The target is a YhcH/YjgK/YiaL family protein from Clostridiaceae.

Target sequence: MIYSSIRTWRKEEQIYTERLHKALTFLERLDPETMEDEKFVLEEGTIFGFITSVHTEEIEARRPESHGKHMDIQFLIEGREKIGFIRKNHAIEILTDELKEKDNCFYRKDLDGEIFLDLKPGDFAVFFPEDIHRPQCISGEDSAIRKCVIKIRVD

Starting binder sequence: GAAFNDSFLSEDELDAIASSEAAAVERLMRERGLPDDDATFERLFEEKFGPNALDDYFRYRRRRRRAAR

The predicted pose of the binder on its target:
Amino acid sequence: MIYSSIRTWRKEEQIYTERLHKALTFLERLDPETMEDEKFVLEEGTIFGFITSVHTEEIEARRPESHGKHMDIQFLIEGREKIGFIRKNHAIEILTDELKEKDNCFYRKDLDGEIFLDLKPGDFAVFFPEDIHRPQCISGEDSAIRKCVIKIRVD
Amino acid sequence: GAAFNDSFLSEDELDAIASSEAAAVERLMRERGLPDDDATFERLFEEKFGPNALDDYFRYRRRRRRAAR
């Protein structure tokens, strides 16, 4: 898992792969005042994403998840969001295995050792296939957020 | 254009996309003072997001499938 900011990510530029670099360069150039909530493709078959305006929910209402074929970039444009994180381990029960159909697994909600990333506008997190993440968790009183999710093939 | 592949998205991600798209179209309907009916919504949806977007939108609305009956 990587937890950083679009304002400072170039200070650690050497840790990012070519595909991550392309996606982060896109996010760096994103103008929230002119970009629409939409789906997009940055590299066919390899990098795609979407911008959404949604509401955060209580932690207990959100399902922890992971992806097998893609890594996720979770980038906050507006509002505040908490995203849960825990590394996969043998004690974490899979409740819904949709890896073949949707590249997604959902896990039980009662996770021992989960930590929460507190994202502000311009912050991002990268979740690899070994990372379980619980997105869209409420942070503070205002639940309204705008975010960009980018999916990048790992292979 | 390059095809967006939604087969790699969870139910939650598809619902988030659909909800954002619907809200944008509903806002546009209000701003233009247009009738609040399905025909207007669908026409504006395709105007804003393209000719095939409406089919994708209905597939993404899994949380609201029961309301159409």

All structures and outcomes here come from computation, and none has been measured in an experiment.

What do F8L, in the binder's opening loop, and A16Q, in its first helix, do to the starting design?

Result: The variant is a better predicted binder. L8 still rests on target F48 and H70, giving up only the phenylalanine's contact with D103. Where alanine simply touched target T52, Q16 hydrogen-bonds to it and reaches V54. Binder D6 and E11 also gain salt bridges to target K39 and R63, while binder K48 and D56 lose theirs. The new hydrogen bond plausibly helps, though the two changes are not separated. This becomes the template, the best design so far, on which further changes are made.

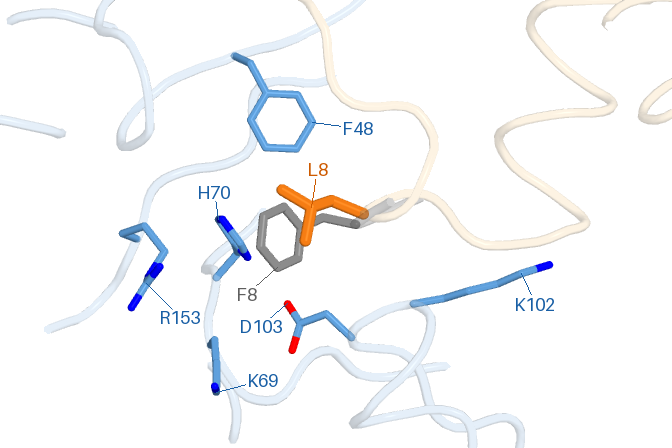
F8L near target F48, H70 and D103, with the old side chain in gray, the new one in orange and target residues in blue. Here and below, any dashes link polar atoms that lie close in one sampled model; the description keeps to bonds found in a majority of the models.

How does the template respond to A2G, E11L and Q16R?

Result: It becomes a much poorer predicted binder. G2 only grazes target V41 and E44, and L11 cannot form the salt bridge to target R63. R16 trades the hydrogen bond to target T52 for one to Q136, bringing its positive charge near target R62 and K147. The charge changes look unfavorable beside these basic residues.

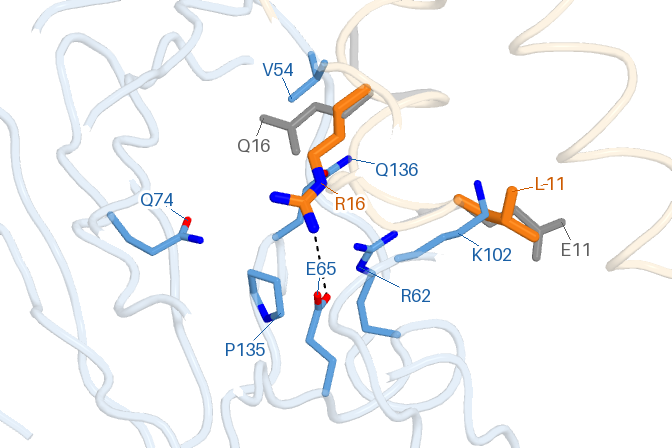
Q16R and E11L, with target V54, R62, K102 and Q136.

What happens with F4I, S20N and K48M?

Result: Predicted binding is far poorer, and no reliable pose emerges. In the template, binder F4 lies across target K39, V41, F48 and G49, while S20 hydrogen-bonds to the backbone of target S53. Binder K48 hardly participates, so the other two changes are likelier causes.

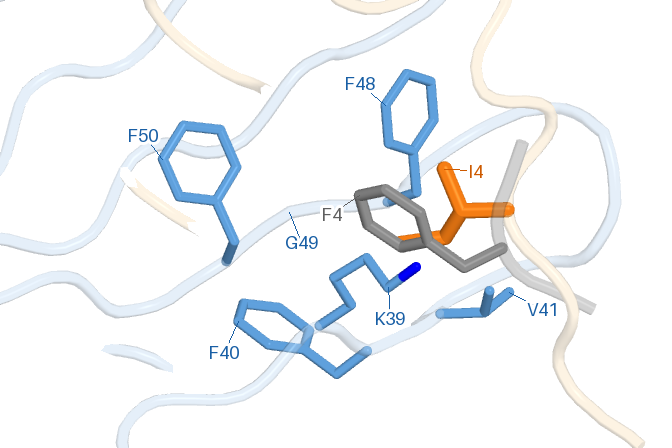
F4I beside target K39, V41, F48 and G49.

What if L8F and Q16A restore the starting residues, with R32L added in the first helix?

Result: This is a poorer predicted binder than the template. F8 regains target D103, but A16 loses the hydrogen bond to target T52 and scarcely reaches V54. Binder position 32 has no lasting target contact in either form. That supports keeping L8 and Q16 as a pair, without showing which matters more.

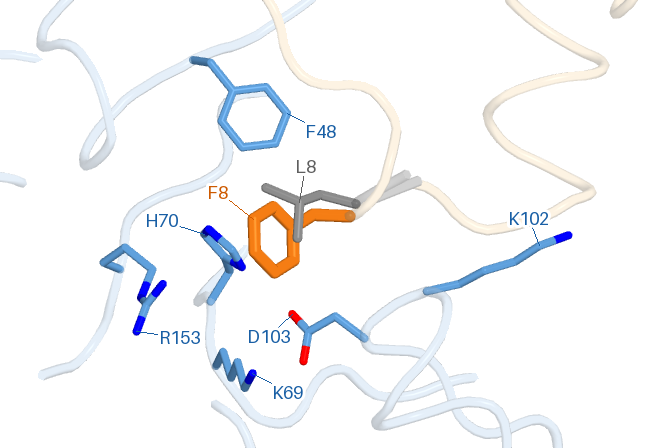
L8F with target F48, H70 and D103.

How do S20E, in the first helix, and R62Y, in the binder's tail, fare?

Result: They give a much poorer predicted binder, with no dependable placement on the target. Tyrosine removes a positive charge that sat near target R62 and R63, which seems harmless. Glutamate, however, may be too long to replace the serine tucked against target T52 and the S53 backbone.

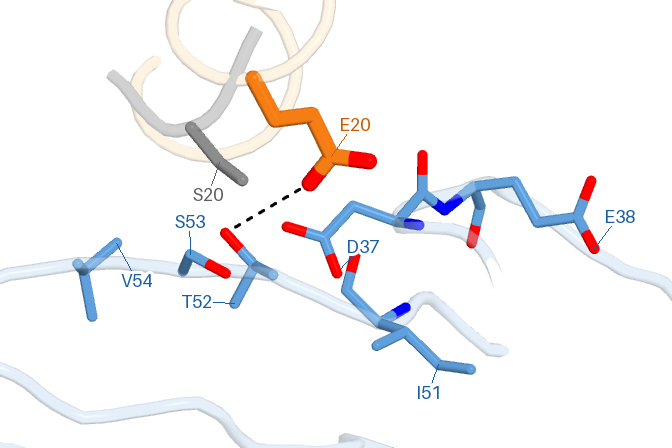
S20E near target D37, T52 and S53.

What comes of A3D and I17P?

Result: A far poorer predicted binder, whose position is uncertain. Binder A3 only brushed target V41, but I17 sat against target K39 and F50. Proline shortens that hydrophobic side chain and removes a backbone hydrogen-bond donor within the helix, making it the stronger suspect.

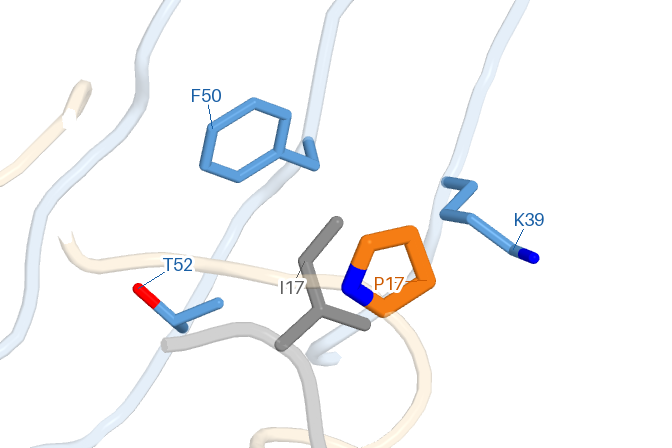
I17P laid onto the template's pose, with target K39, F50 and T52.

What is the effect of F4L with R62W?

Result: The pair makes a much poorer predicted binder. L4 keeps target K39 and F48 but loses V41 and G49. W62 escapes the nearby positive charges and finds no stable contact. Leucine may cover too little of the patch under the phenylalanine ring, and new polar contacts, including binder D12 with target R62, do not compensate.

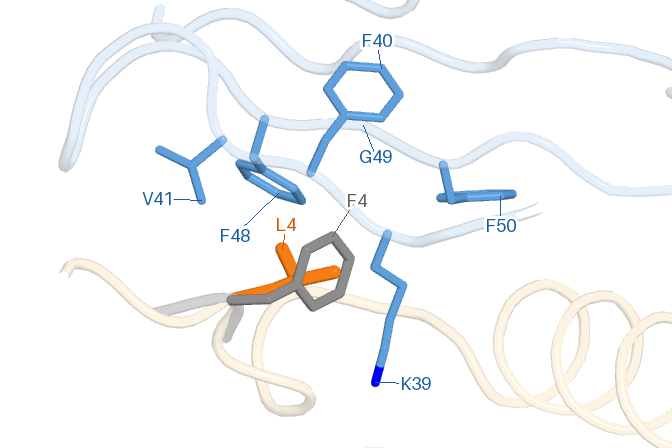
F4L against target K39, V41, F48 and G49.

Where do D6N, L9V and E13V take the design?

Result: To a far poorer predicted binder that cannot be placed with confidence. The changes remove the charges behind two salt bridges, binder D6 to target K39 and binder E13 to target K151. They also shorten L9, which lay on target F48, F50 and K151. Any of these losses could matter.

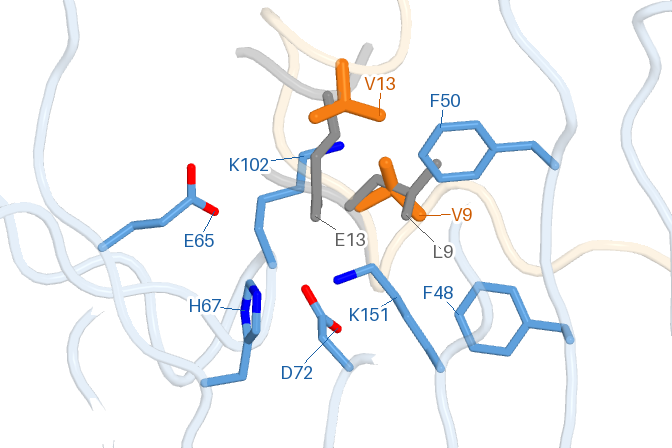
L9V and E13V with target F48, F50, E65 and K151.

How about F4M, S7K and L9F, all in the opening loop?

Result: The variant ranks as a much poorer predicted binder. M4 holds no consistent target contact, and K7, like the serine, only skims target E101 and K102. F9 keeps the leucine's partners and adds target K39, but binder A2 and L8 lose contacts. The larger ring may displace the loop, or the loop may loosen without F4.

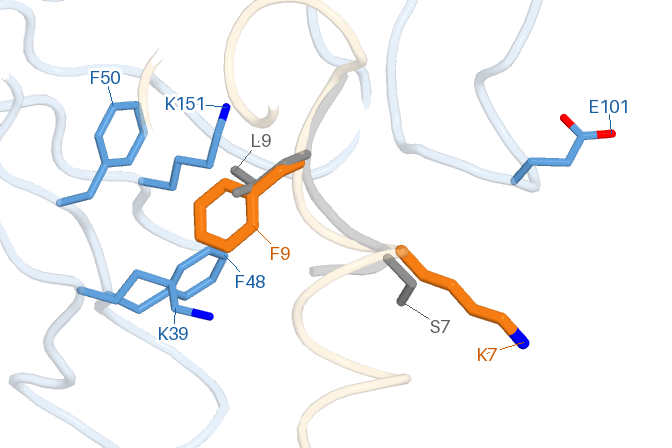
L9F and S7K with target K39, F48, F50, E101 and K151.

What do A2N, L8Y and S10M do in that same loop?

Result: Predicted binding falls sharply, leaving no trustworthy pose. Binder A2 had touched target V41 and E44, L8 had touched F48 and H70, and S10 had sat against N104 and F106. Every replacement is larger, so crowding is a possible explanation.

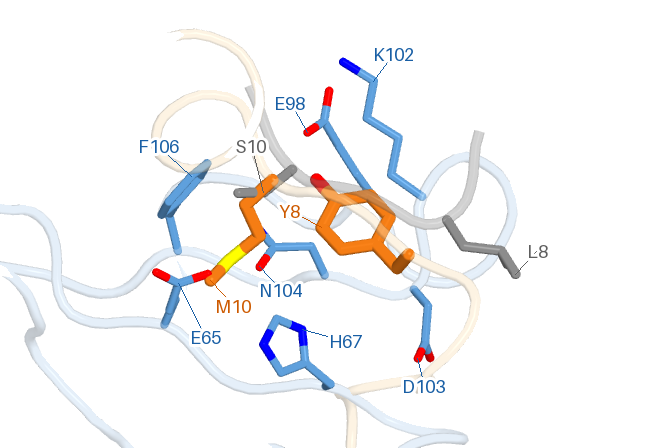
L8Y and S10M laid onto the template's pose, with target H67, D103, N104 and F106.

What follows from S7D and D12A, on either side of the first helix's start?

Result: Together they yield a far poorer predicted binder. D7 stays on the fringe of target E101 and K102. A12 loses both the aspartate's salt bridge to target R63 and its contact with F106. The salt bridges from binder D6 and E11 also vanish, suggesting a wider disturbance of the polar contacts.

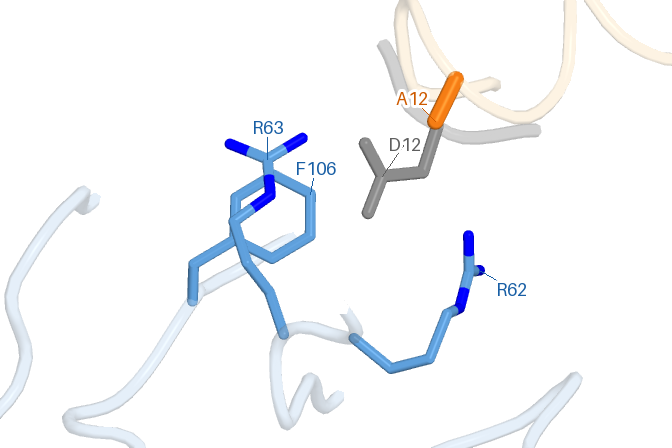
D12A beside target R62, R63 and F106.

How does the design handle F4Y and S7P?

Result: It is a much poorer predicted binder. Tyrosine adds only a hydroxyl, yet Y4 has none of the steady contacts of F4, and binder A2 leaves target V41 and E44. P7 remains peripheral. Either the hydroxyl fits badly or proline's restricted backbone redirects the loop.

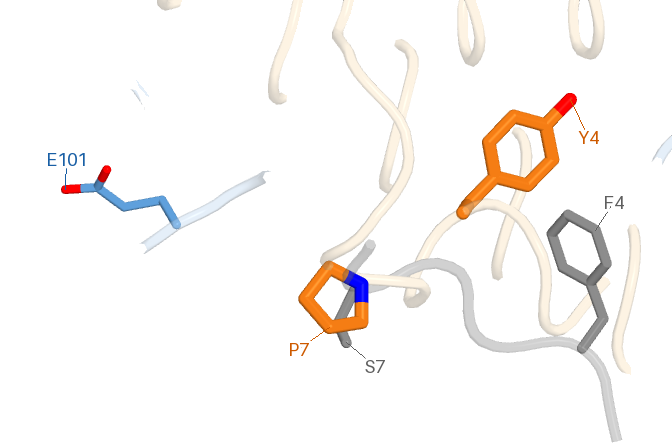
F4Y and S7P, with the old binder laid onto the new pose and target E101 drawn.

What do A2K, E13Q and R63N bring?

Result: A far poorer predicted binder. Q13 still touches target F50 and avoids the glutamate's like-charge encounter with E65 and D72, but it loses the salt bridge to K151. K2 keeps target V41 without E44, and binder N63 loses the arginine's salt bridge to target E57. The charge at position 13 may be worth its awkward neighbors.

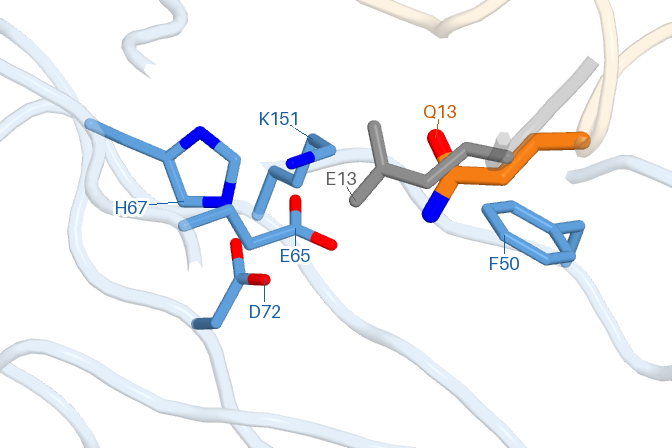
E13Q among target F50, E65, D72 and K151.

What about L9Q combined with E13M?

Result: This variant is a much poorer predicted binder, with its pose unresolved. Glutamine brings a polar group to where leucine met target F48 and F50, and methionine cannot pair with the charge of target K151. Both seem ill matched to this part of the surface.

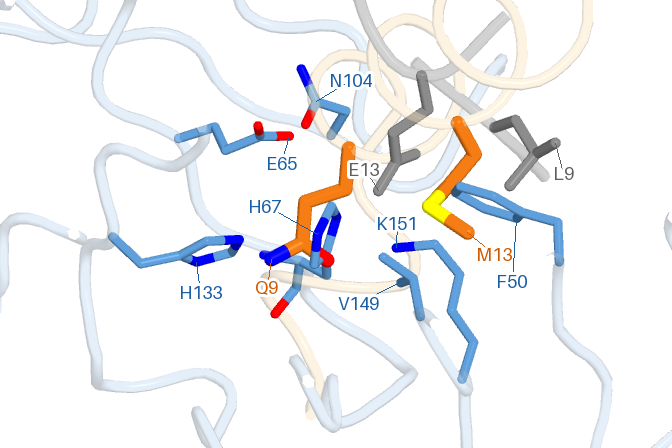
E13M and L9Q laid onto the template's pose, with target F50, E65 and K151.

What happens when F4W accompanies E13Q?

Result: The combination comes out as a far poorer predicted binder. W4 keeps target K39, F48 and G49, exchanging V41 for F50. Q13 again lacks the salt bridge to target K151, and binder S10 and E11 again lose target N104 and R63. The repeated pattern points toward E13Q, though the tryptophan may contribute.

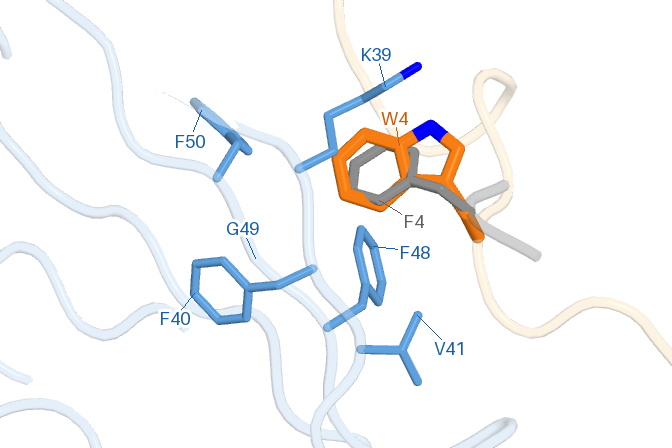
F4W with target K39, V41, F48 and F50.

How do D15N and A24Q, in the first helix, work with N52E, in the third?

Result: They make a better predicted binder and are carried into the template. Binder positions 15 and 52 have no steady target contact before or after, and Q24 only just reaches target D37, which alanine did not. These contacts do not explain the gain.

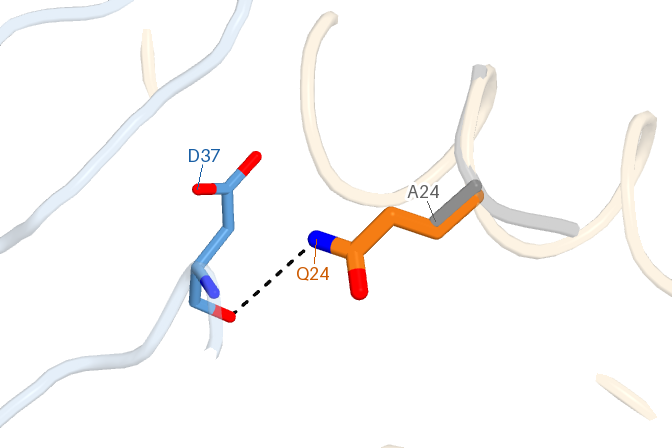
A24Q near target D37.

The best design overall is this one, carrying F8L, D15N, A16Q, A24Q and N52E. It is a better predicted binder than the start, and its modelled interface is confident.

Final binder sequence: GAAFNDSLLSEDELNQIASSEAAQVERLMRERGLPDDDATFERLFEEKFGPEALDDYFRYRRRRRRAAR

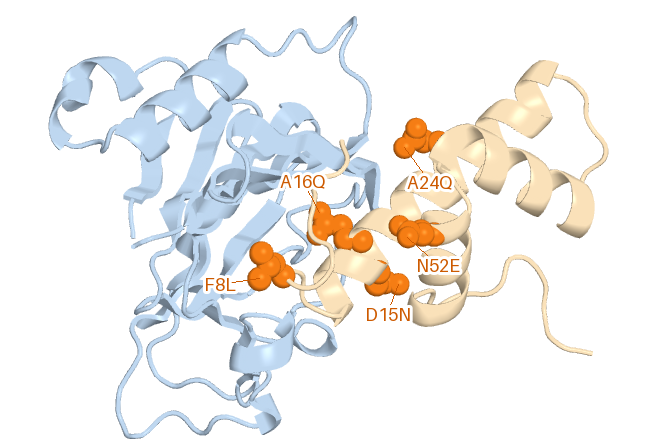
The whole final complex, with the target in pale blue, the binder in pale orange and side chains that differ from the start as orange spheres.

So what does this target want? The predictions favor hydrophobic side chains over target F48, F50 and K39, supplied by binder F4, L8, L9 and I17. Size appears to matter, since every variant replacing F4 or L9 fares much worse, even with another hydrophobic residue.

Around that patch, they favor acidic side chains facing the target's positive charges: binder D6 at K39, E11 and D12 at R63, and E13 at K151. Neutral hydrogen-bonding residues complete the interface, with binder S10 at target E65, Q16 at T52 and S20 at the S53 backbone.

The predictions argue against removing those acidic groups, putting arginine at binder position 16, enlarging the serines at 10 and 20, or placing proline within the first helix. Because every step combines changes, each preference for a single position remains an inference.